A tryptophan, set in a helix among aliphatic side chains, is the most distinctive residue of this site on the DUF1569 domain-containing protein. Loops rich in proline and arginine flank it.

Target sequence: MKRIRDAAVLAELVRRLERVTASQTRLWGTMSAQQMLVHLGDGAEAALARRPFAAPDRPGSSVLKWIALRLPLPWPREIRTGADPASREISAEAFSADRARALRTLRELAAPESTLAERHPIFGPMSRSDWHRWAFLHTDHHLRQFGL

The starting design is a 71-residue minibinder with an N-terminal loop and two helices: MFFFFDFDEEIDEEEITEEYLEEAKYQLKEFKKEIKAWEKDGTVSDEEIEILWKIYRNAKKVYKYLKKIKQ

Predicted starting complex, target first:
């Protein structure tokens, strides 16, 4: 199963993220392309233990973690994927910076020496391998949301 | 068009071991129990419960497919 620890997996996600434009059209949901880039950066910073996660809607579940991360199964379009999509005011002038942050934080998540959060609010305890699988699924889900 | 999945990640058949399938079977059984418990005690919204049941049904179909290709 794909994990961002694999260089080919990371490179594919990077190429797809680089294709995101401010006018990119979503296929479902409510976010703009820039809000999606901010959401990805915020989620990655939380995984890097640099930002708090949003409060969980339910108790952490290691069973749900195994199902979500260890089966080759797409996440449903209706799933909430973490922090509020618009956690801060977004300025159109910041589009390139928001994309650059999303790219930088994704690469930092993949690095073997990066400090990672110990827990996910929905999944509970997380290993480095769990975070690398999560990062692929989370990033891929939102890229698909925008037809990338 | 896929009508249960938005994408189909290829899996290396070498990853589909007997141990992996036994673990998947166990986790599916436990997941069903968890969803029922959350539904009963009301700590999760009806909307979230519906999403969890969709995940369970899709995961069960994936498990059956992996079991079939392993034979």
């Amino acid at each position: 199963m794909k994990r961002i620890r694999d260089a080919a997996v990371l490179a594919e996600l990077v190429r797809r993220l680089e294709r995101v434009t401010a006018s990119q059209t979503r296929l479902w949901g409510t976010m703009s392309a820039q809000q999606m880039l901010v959401h990805l950066g915020d989620g990655a910073e939380a995984a890097l233990a640099r930002r708090p996660f949003a409060a969980p809607d339910r108790p952490g579940s290691s069973v749900l973690k195994w199902i979500a991360l260890r089966l080759p199964l797409p996440w449903p379009r209706e799933i909430r994927t973490g922090a509020d999509p618009a956690s801060r005011e977004i300025s159109a002038e910041a589009f390139s910076a928001d994309r650059a942050r999303a790219l930088r934080t994704l690469r930092e998540l993949a690095a073997p020496e990066s400090t990672l959060a110990e827990r996910h609010p929905i999944f509970g305890p997380m290993s480095r391998s769990d975070w690398h699988r999560w990062a692929f699924l989370h990033t891929d889900h939102h890229l698909r949301q925008f037809g990338l | 068009m896929f009508f249960f999945f938005d994408f189909d990640e290829e899996i290396d058949e070498e990853e589909i071991t007997e141990e992996y399938l036994e673990e998947a079977k166990y986790q599916l059984k436990e997941f069903k129990k968890e969803i029922k418990a959350w539904e009963k005690d009301g700590t999760v919204s009806d909307e979230e419960i519906e999403i969890l049941w969709k995940i369970y049904r899709n995961a069960k179909k994936v498990y059956k497919y992996l079991k079939k290709i392993k034979q």

Nothing here rests on binding measurements; every structure and outcome is a prediction. Each variant is compared with the parent sequence, meaning the best design up to that point, and all replacements are in the binder.

## Variant 1: positions 6 and 59

Aspartate 6 to glutamine alters a loop residue that grazes target Arg144, and alanine 59 to methionine a second-helix residue just reaching target Ile67, Leu71 and Leu73. The pair is predicted to be strongly deleterious. Gln6 holds no lasting contact, while Met59 lies against Ile67 and Leu71. Crowding by methionine or the loss of charge near Arg144 could be responsible.

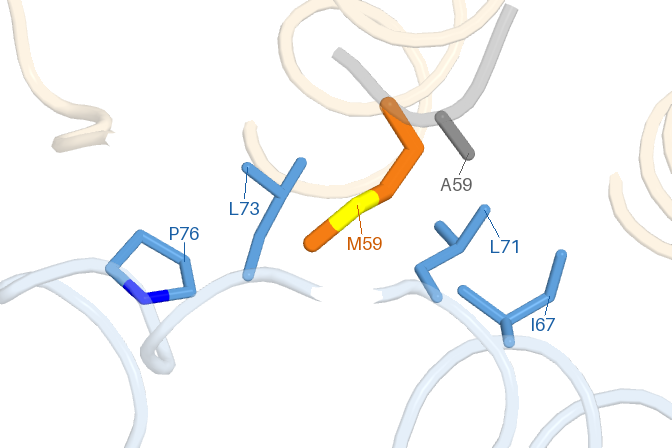
Alanine 59 (gray) to methionine (orange), with target Ile67, Leu71 and Leu73 in blue. Here and below, any dashes link polar atoms that lie close in one sampled model; the discussion ignores those that don't recur across predictions.

## Variant 2: positions 31 and 34

In the first helix, phenylalanine 31 to aspartate accompanies glutamate 34 to phenylalanine. Phe31 covers target Val63, Leu64 and Ile67; Glu34 touches Val63 and hydrogen-bonds to target Ser61. The predicted effect is severely deleterious. No reliable binding arrangement emerges, plausibly because a charge now faces a nonpolar patch and a hydrogen-bonding group is gone.

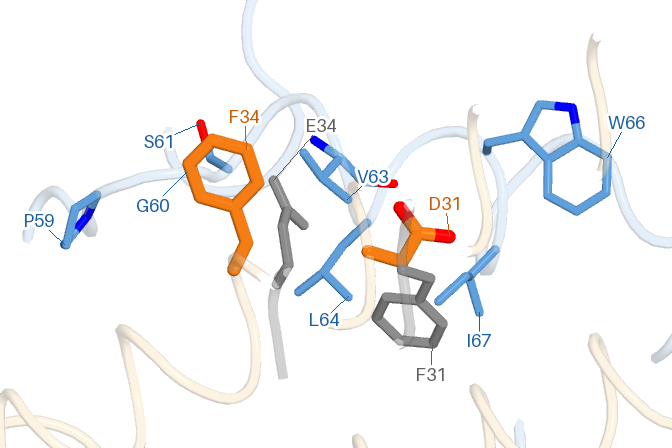
Phenylalanine 31 to aspartate and glutamate 34 to phenylalanine, with target Ser61, Val63, Leu64 and Ile67.

## Variant 3: positions 6 and 31

Aspartate 6 to leucine, near target Arg144, is paired with phenylalanine 31 to alanine, over the same nonpolar patch. This is predicted to be highly deleterious. Leu6 only brushes target Leu73 and Pro74, and Ala31 scarcely reaches target Val63 and Ile67. Lost ring packing is a likely cause, although position 6 may contribute.

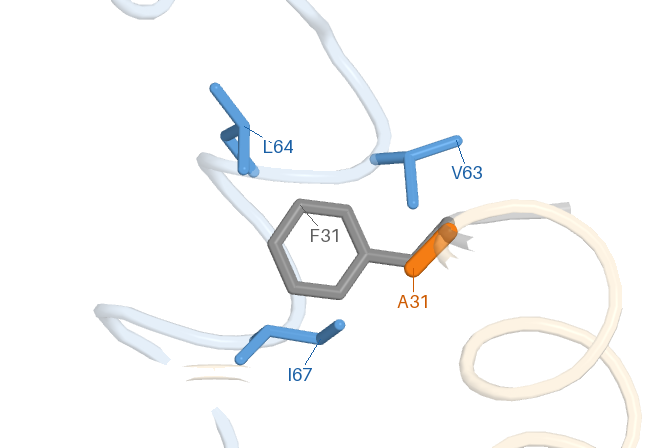
Phenylalanine 31 to alanine, with target Val63, Leu64 and Ile67.

## Variant 4: position 27

Glutamine 27 to phenylalanine changes a first-helix residue resting on target Trp66. The replacement is predicted to be beneficial and enters the parent sequence. Phe27 meets both Trp66 and target Val63, while binder Glu23 gains a hydrogen bond to Trp66. An aromatic ring probably buries this hydrophobic surface better than a polar amide does.

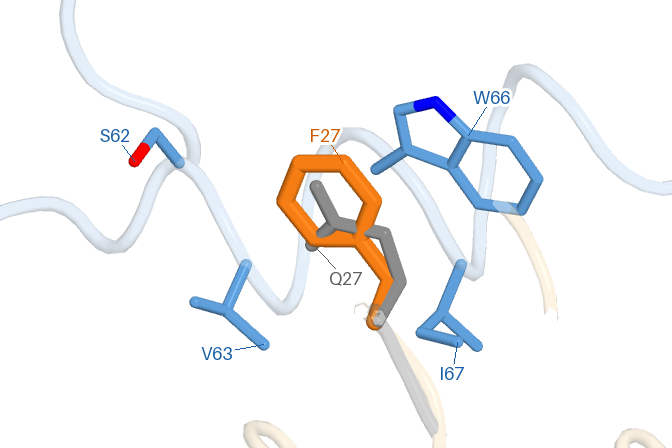
Glutamine 27 to phenylalanine, with target Val63, Trp66 and Ile67.

## Variant 5: positions 15 and 20

Glutamate 15 to methionine comes with tyrosine 20 to tryptophan. Loop residue Glu15 hydrogen-bonds to the backbone of target Met1. Tyr20, in the first helix, bonds to that of target Arg70 and touches Met1 and Trp66. Together the replacements are predicted to be strongly deleterious. Met15 contacts target Met1, and Trp20 target Trp66 and Leu71, but this packing apparently cannot offset the two lost hydrogen bonds.

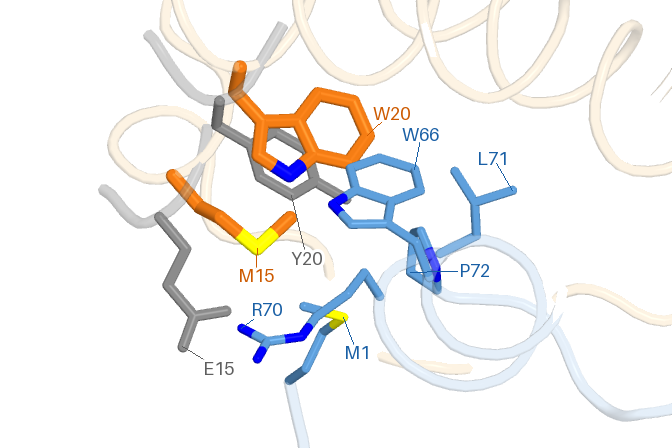
Glutamate 15 to methionine and tyrosine 20 to tryptophan, with target Met1, Trp66 and Arg70.

## Variant 6: positions 48 and 62

The second helix receives glutamate 48 to aspartate and valine 62 to isoleucine. Glu48 forms a salt bridge with target Arg58, and Val62 touches target Pro72. The outcome is predicted to be neutral, so neither is kept. Asp48 loses the bridge, while Ile62 adds target Leu73. Either both effects are small or they cancel.

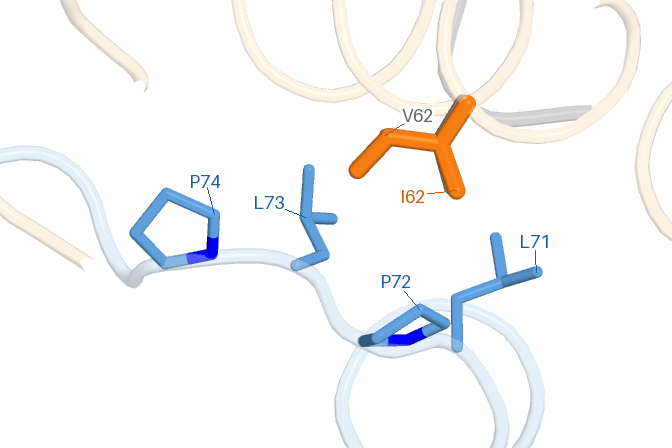
Valine 62 to isoleucine, with target Pro72 and Leu73.

## Variant 7: position 9

Glutamate 9 to isoleucine replaces a loop residue that touches target Met1 and Lys2, hydrogen-bonds to the Lys2 backbone and pairs with target Arg133. Its predicted effect is neutral. Ile9 settles on target Pro72, and binder Glu10 and Ile11 take up Lys2 and Met1, suggesting that the loop compensates by rearranging.

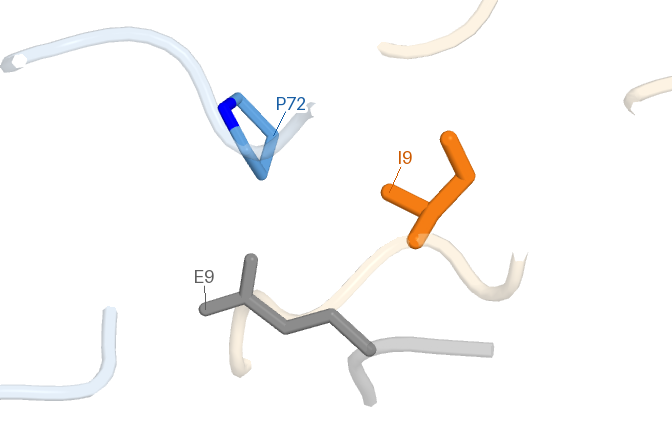
Glutamate 9 to isoleucine near target Pro72, with the old binder overlaid on the new pose.

## Variant 8: positions 24 and 48

Alanine 24 to isoleucine, in the first helix against target Trp66, is combined with glutamate 48 to tryptophan, at the bridge to target Arg58. The combination is predicted to be beneficial, and both join Phe27 in the parent sequence. Ile24 adds target Leu71. Trp48 spans target Arg58, Pro59, Leu64 and Ile79 and hydrogen-bonds to the Pro59 backbone. Both plausibly bury more nonpolar surface, though their shares cannot be separated.

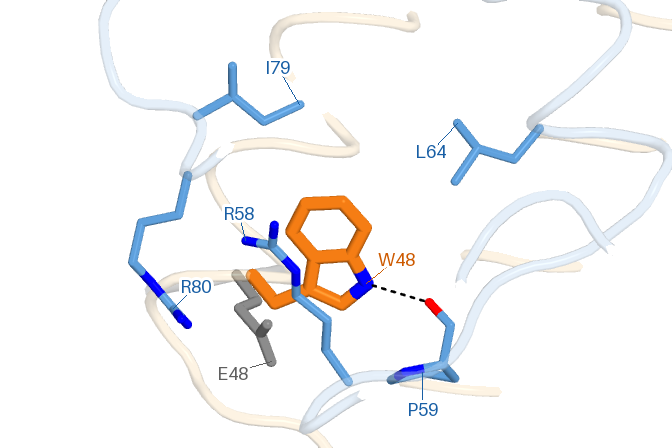
Glutamate 48 to tryptophan, with target Arg58, Pro59, Leu64 and Ile79.

## Variant 9: position 9

Glutamate 9 to asparagine shortens a residue engaging target Met1, Lys2, Pro72 and Arg133. This is predicted to be neutral. Asn9 merely skims Lys2, which binder Glu10 again picks up, so the salt bridge to Arg133 appears dispensable.

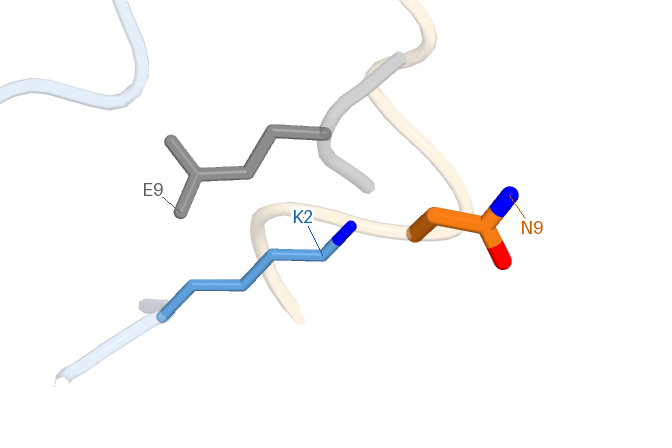
Glutamate 9 to asparagine near target Lys2, with the old binder overlaid on the new pose.

## Variant 10: positions 20 and 47

Tyrosine 20 to lysine is joined by glutamate 47 to tyrosine. Tyr20 engages target Trp66 and the Arg70 backbone, while Glu47, in the second helix, grazes target Arg80. A strongly deleterious effect is predicted. Tyr47 lies on Arg80 and hydrogen-bonds to the target backbone there and at Glu78. Lys20, however, gives up tyrosine's contacts and brings positive charge close to Arg70, which probably outweighs those gains.

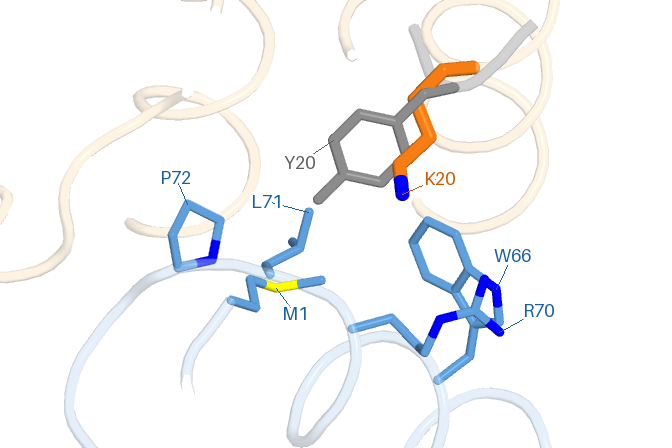
Tyrosine 20 to lysine, with target Trp66 and Arg70.

## Variant 11: position 4

Phenylalanine 4 to valine trims a loop residue lying on target Leu73 and Pro74. The change is predicted to be neutral. Val4 makes no persistent contact, implying that the ring contributes little.

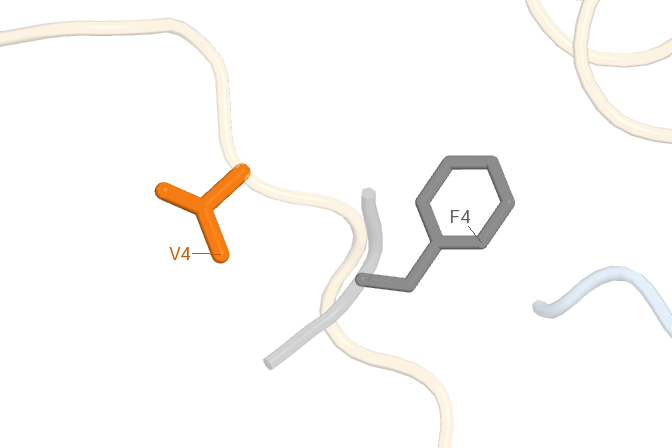
Phenylalanine 4 to valine, with the old binder overlaid on the new pose and no target residue near enough to draw.

## Variant 12: positions 7 and 20

Phenylalanine 7 to tryptophan accompanies tyrosine 20 to histidine. Loop residue Phe7 contacts target Pro72, Leu73, Pro74 and Leu137, and Tyr20 holds target Trp66 and Arg70. The pair is predicted to be deleterious. Trp7 loses Leu137, and His20 has no stable partner. Histidine may be too short to stand in for tyrosine, but either replacement could carry the cost.

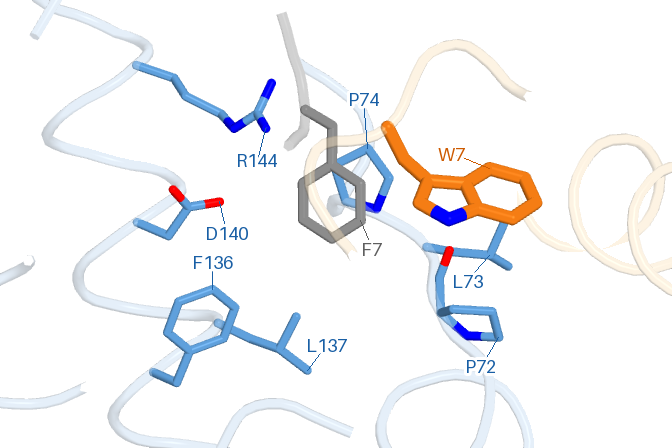
Phenylalanine 7 to tryptophan, with target Pro72, Leu73, Pro74 and Leu137.

## Variant 13: positions 7 and 31

Phenylalanine 7 to tyrosine, on the target's Pro72–Pro74 stretch, comes with phenylalanine 31 to alanine, on target Val63, Leu64 and Ile67. The predicted result is deleterious. Tyr7 keeps Pro74 but shifts toward target Phe136 and Arg144, while Ala31 only brushes Val63. As in variant 3, uncovering the helical patch is a probable, though not isolated, cause.

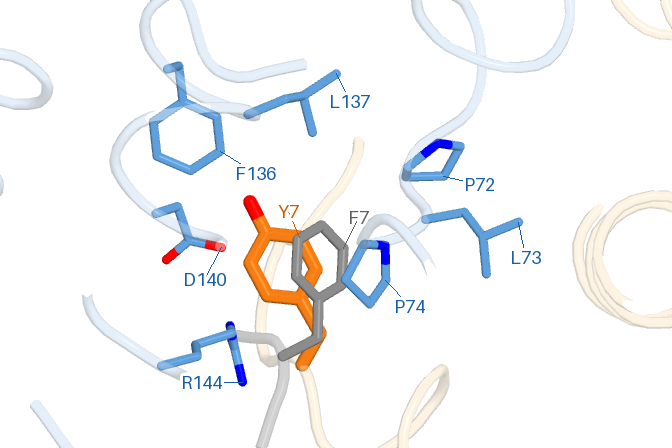
Phenylalanine 7 to tyrosine, with target Pro74, Phe136 and Arg144.

## Variant 14: positions 20 and 23

Tyrosine 20 to methionine and glutamate 23 to tyrosine alter two first-helix neighbours of target Trp66. They are predicted to be severely deleterious. The binder cannot be placed reliably, so no contacts explain the result, although methionine lacks the hydroxyl that could bond to the target backbone at Arg70.

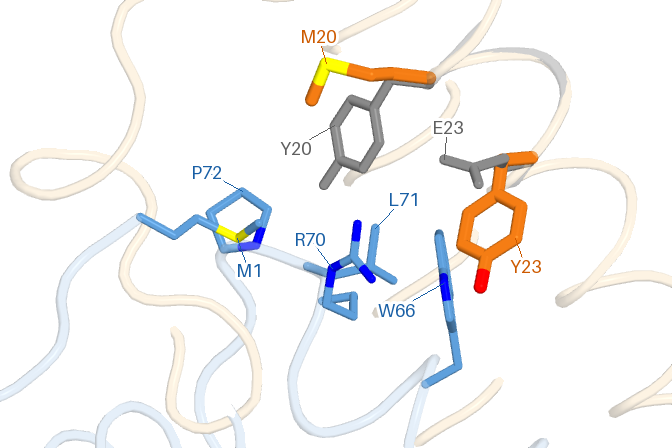
Tyrosine 20 to methionine and glutamate 23 to tyrosine, overlaid on the earlier pose beside target Trp66 and Arg70.

## Variant 15: position 38

Tryptophan 38 to tyrosine shrinks a first-helix ring covering target Pro59, Gly60 and Ser61. It is predicted to be neutral. Tyr38 retains only Pro59, and binder Trp48 loses its packing and hydrogen bond there, so this edge of the site seems tolerant.

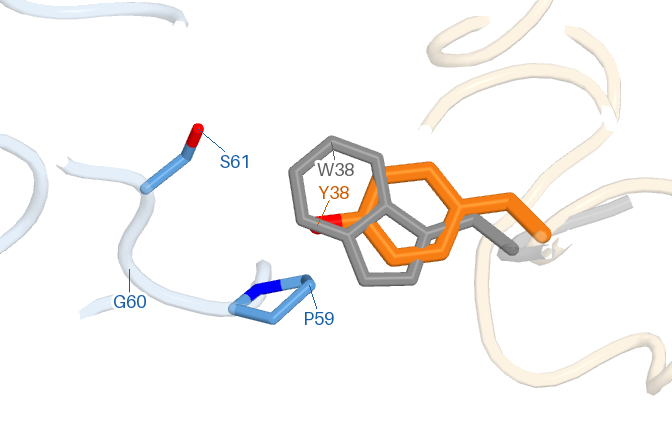
Tryptophan 38 to tyrosine, with target Pro59, Gly60 and Ser61.

## Variant 16: positions 27 and 48

Phenylalanine 27 to glutamine is paired with tryptophan 48 to aspartate. Phe27 covers target Val63, Trp66 and Ile67, and Trp48 covers target Arg58, Pro59, Leu64 and Ile79. This variant is predicted to be deleterious. Gln27 keeps only Trp66, and Asp48 forms a salt bridge with target Arg80, apparently a poor exchange for hydrophobic burial.

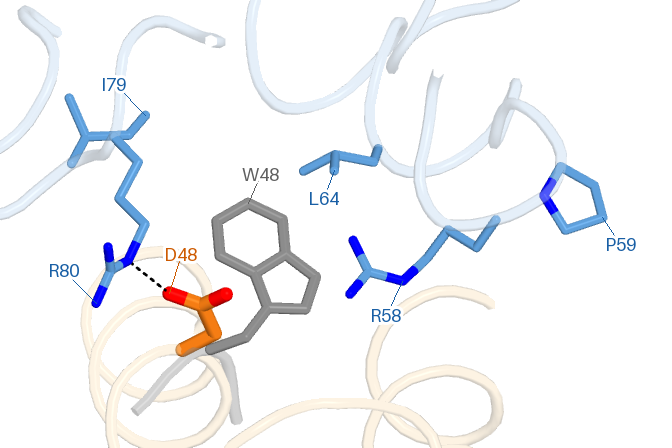
Tryptophan 48 to aspartate, with target Arg58, Pro59, Ile79 and Arg80.

## The resulting interface

Variant 8 is the best design overall, carrying alanine 24 to isoleucine, glutamine 27 to phenylalanine and glutamate 48 to tryptophan. It is predicted to improve on the start, and its interface is modelled with confidence.

Final sequence: MFFFFDFDEEIDEEEITEEYLEEIKYFLKEFKKEIKAWEKDGTVSDEWIEILWKIYRNAKKVYKYLKKIKQ

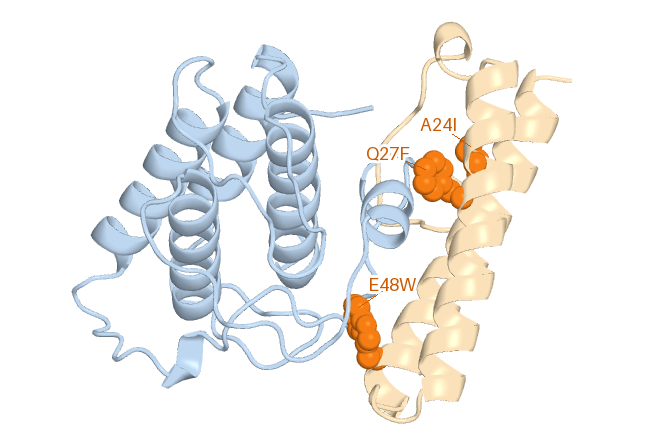
The final complex, with the target pale blue, the binder pale orange and the replaced side chains as orange spheres.

The predictions favor hydrophobic coverage of the target helix bearing Val63, Leu64, Trp66 and Ile67. Binder Phe27 has the clearest support, being beneficial alone. Phe31 also appears important, as does Tyr20, which combines a ring against Trp66 with a hydrogen bond to the target's Arg70 backbone. Every variant lacking either fares worse, though each carries a second replacement. A branched aliphatic residue at 24 and a large aromatic at 48 are favored as a pair.

Binder positions 4, 9 and 38 tolerate the alternatives tried. The predictions argue against small or charged residues at 31, positive charge at 20 beside target Arg70, and trading the rings at 27 and 48 for polar side chains, even when a salt bridge results.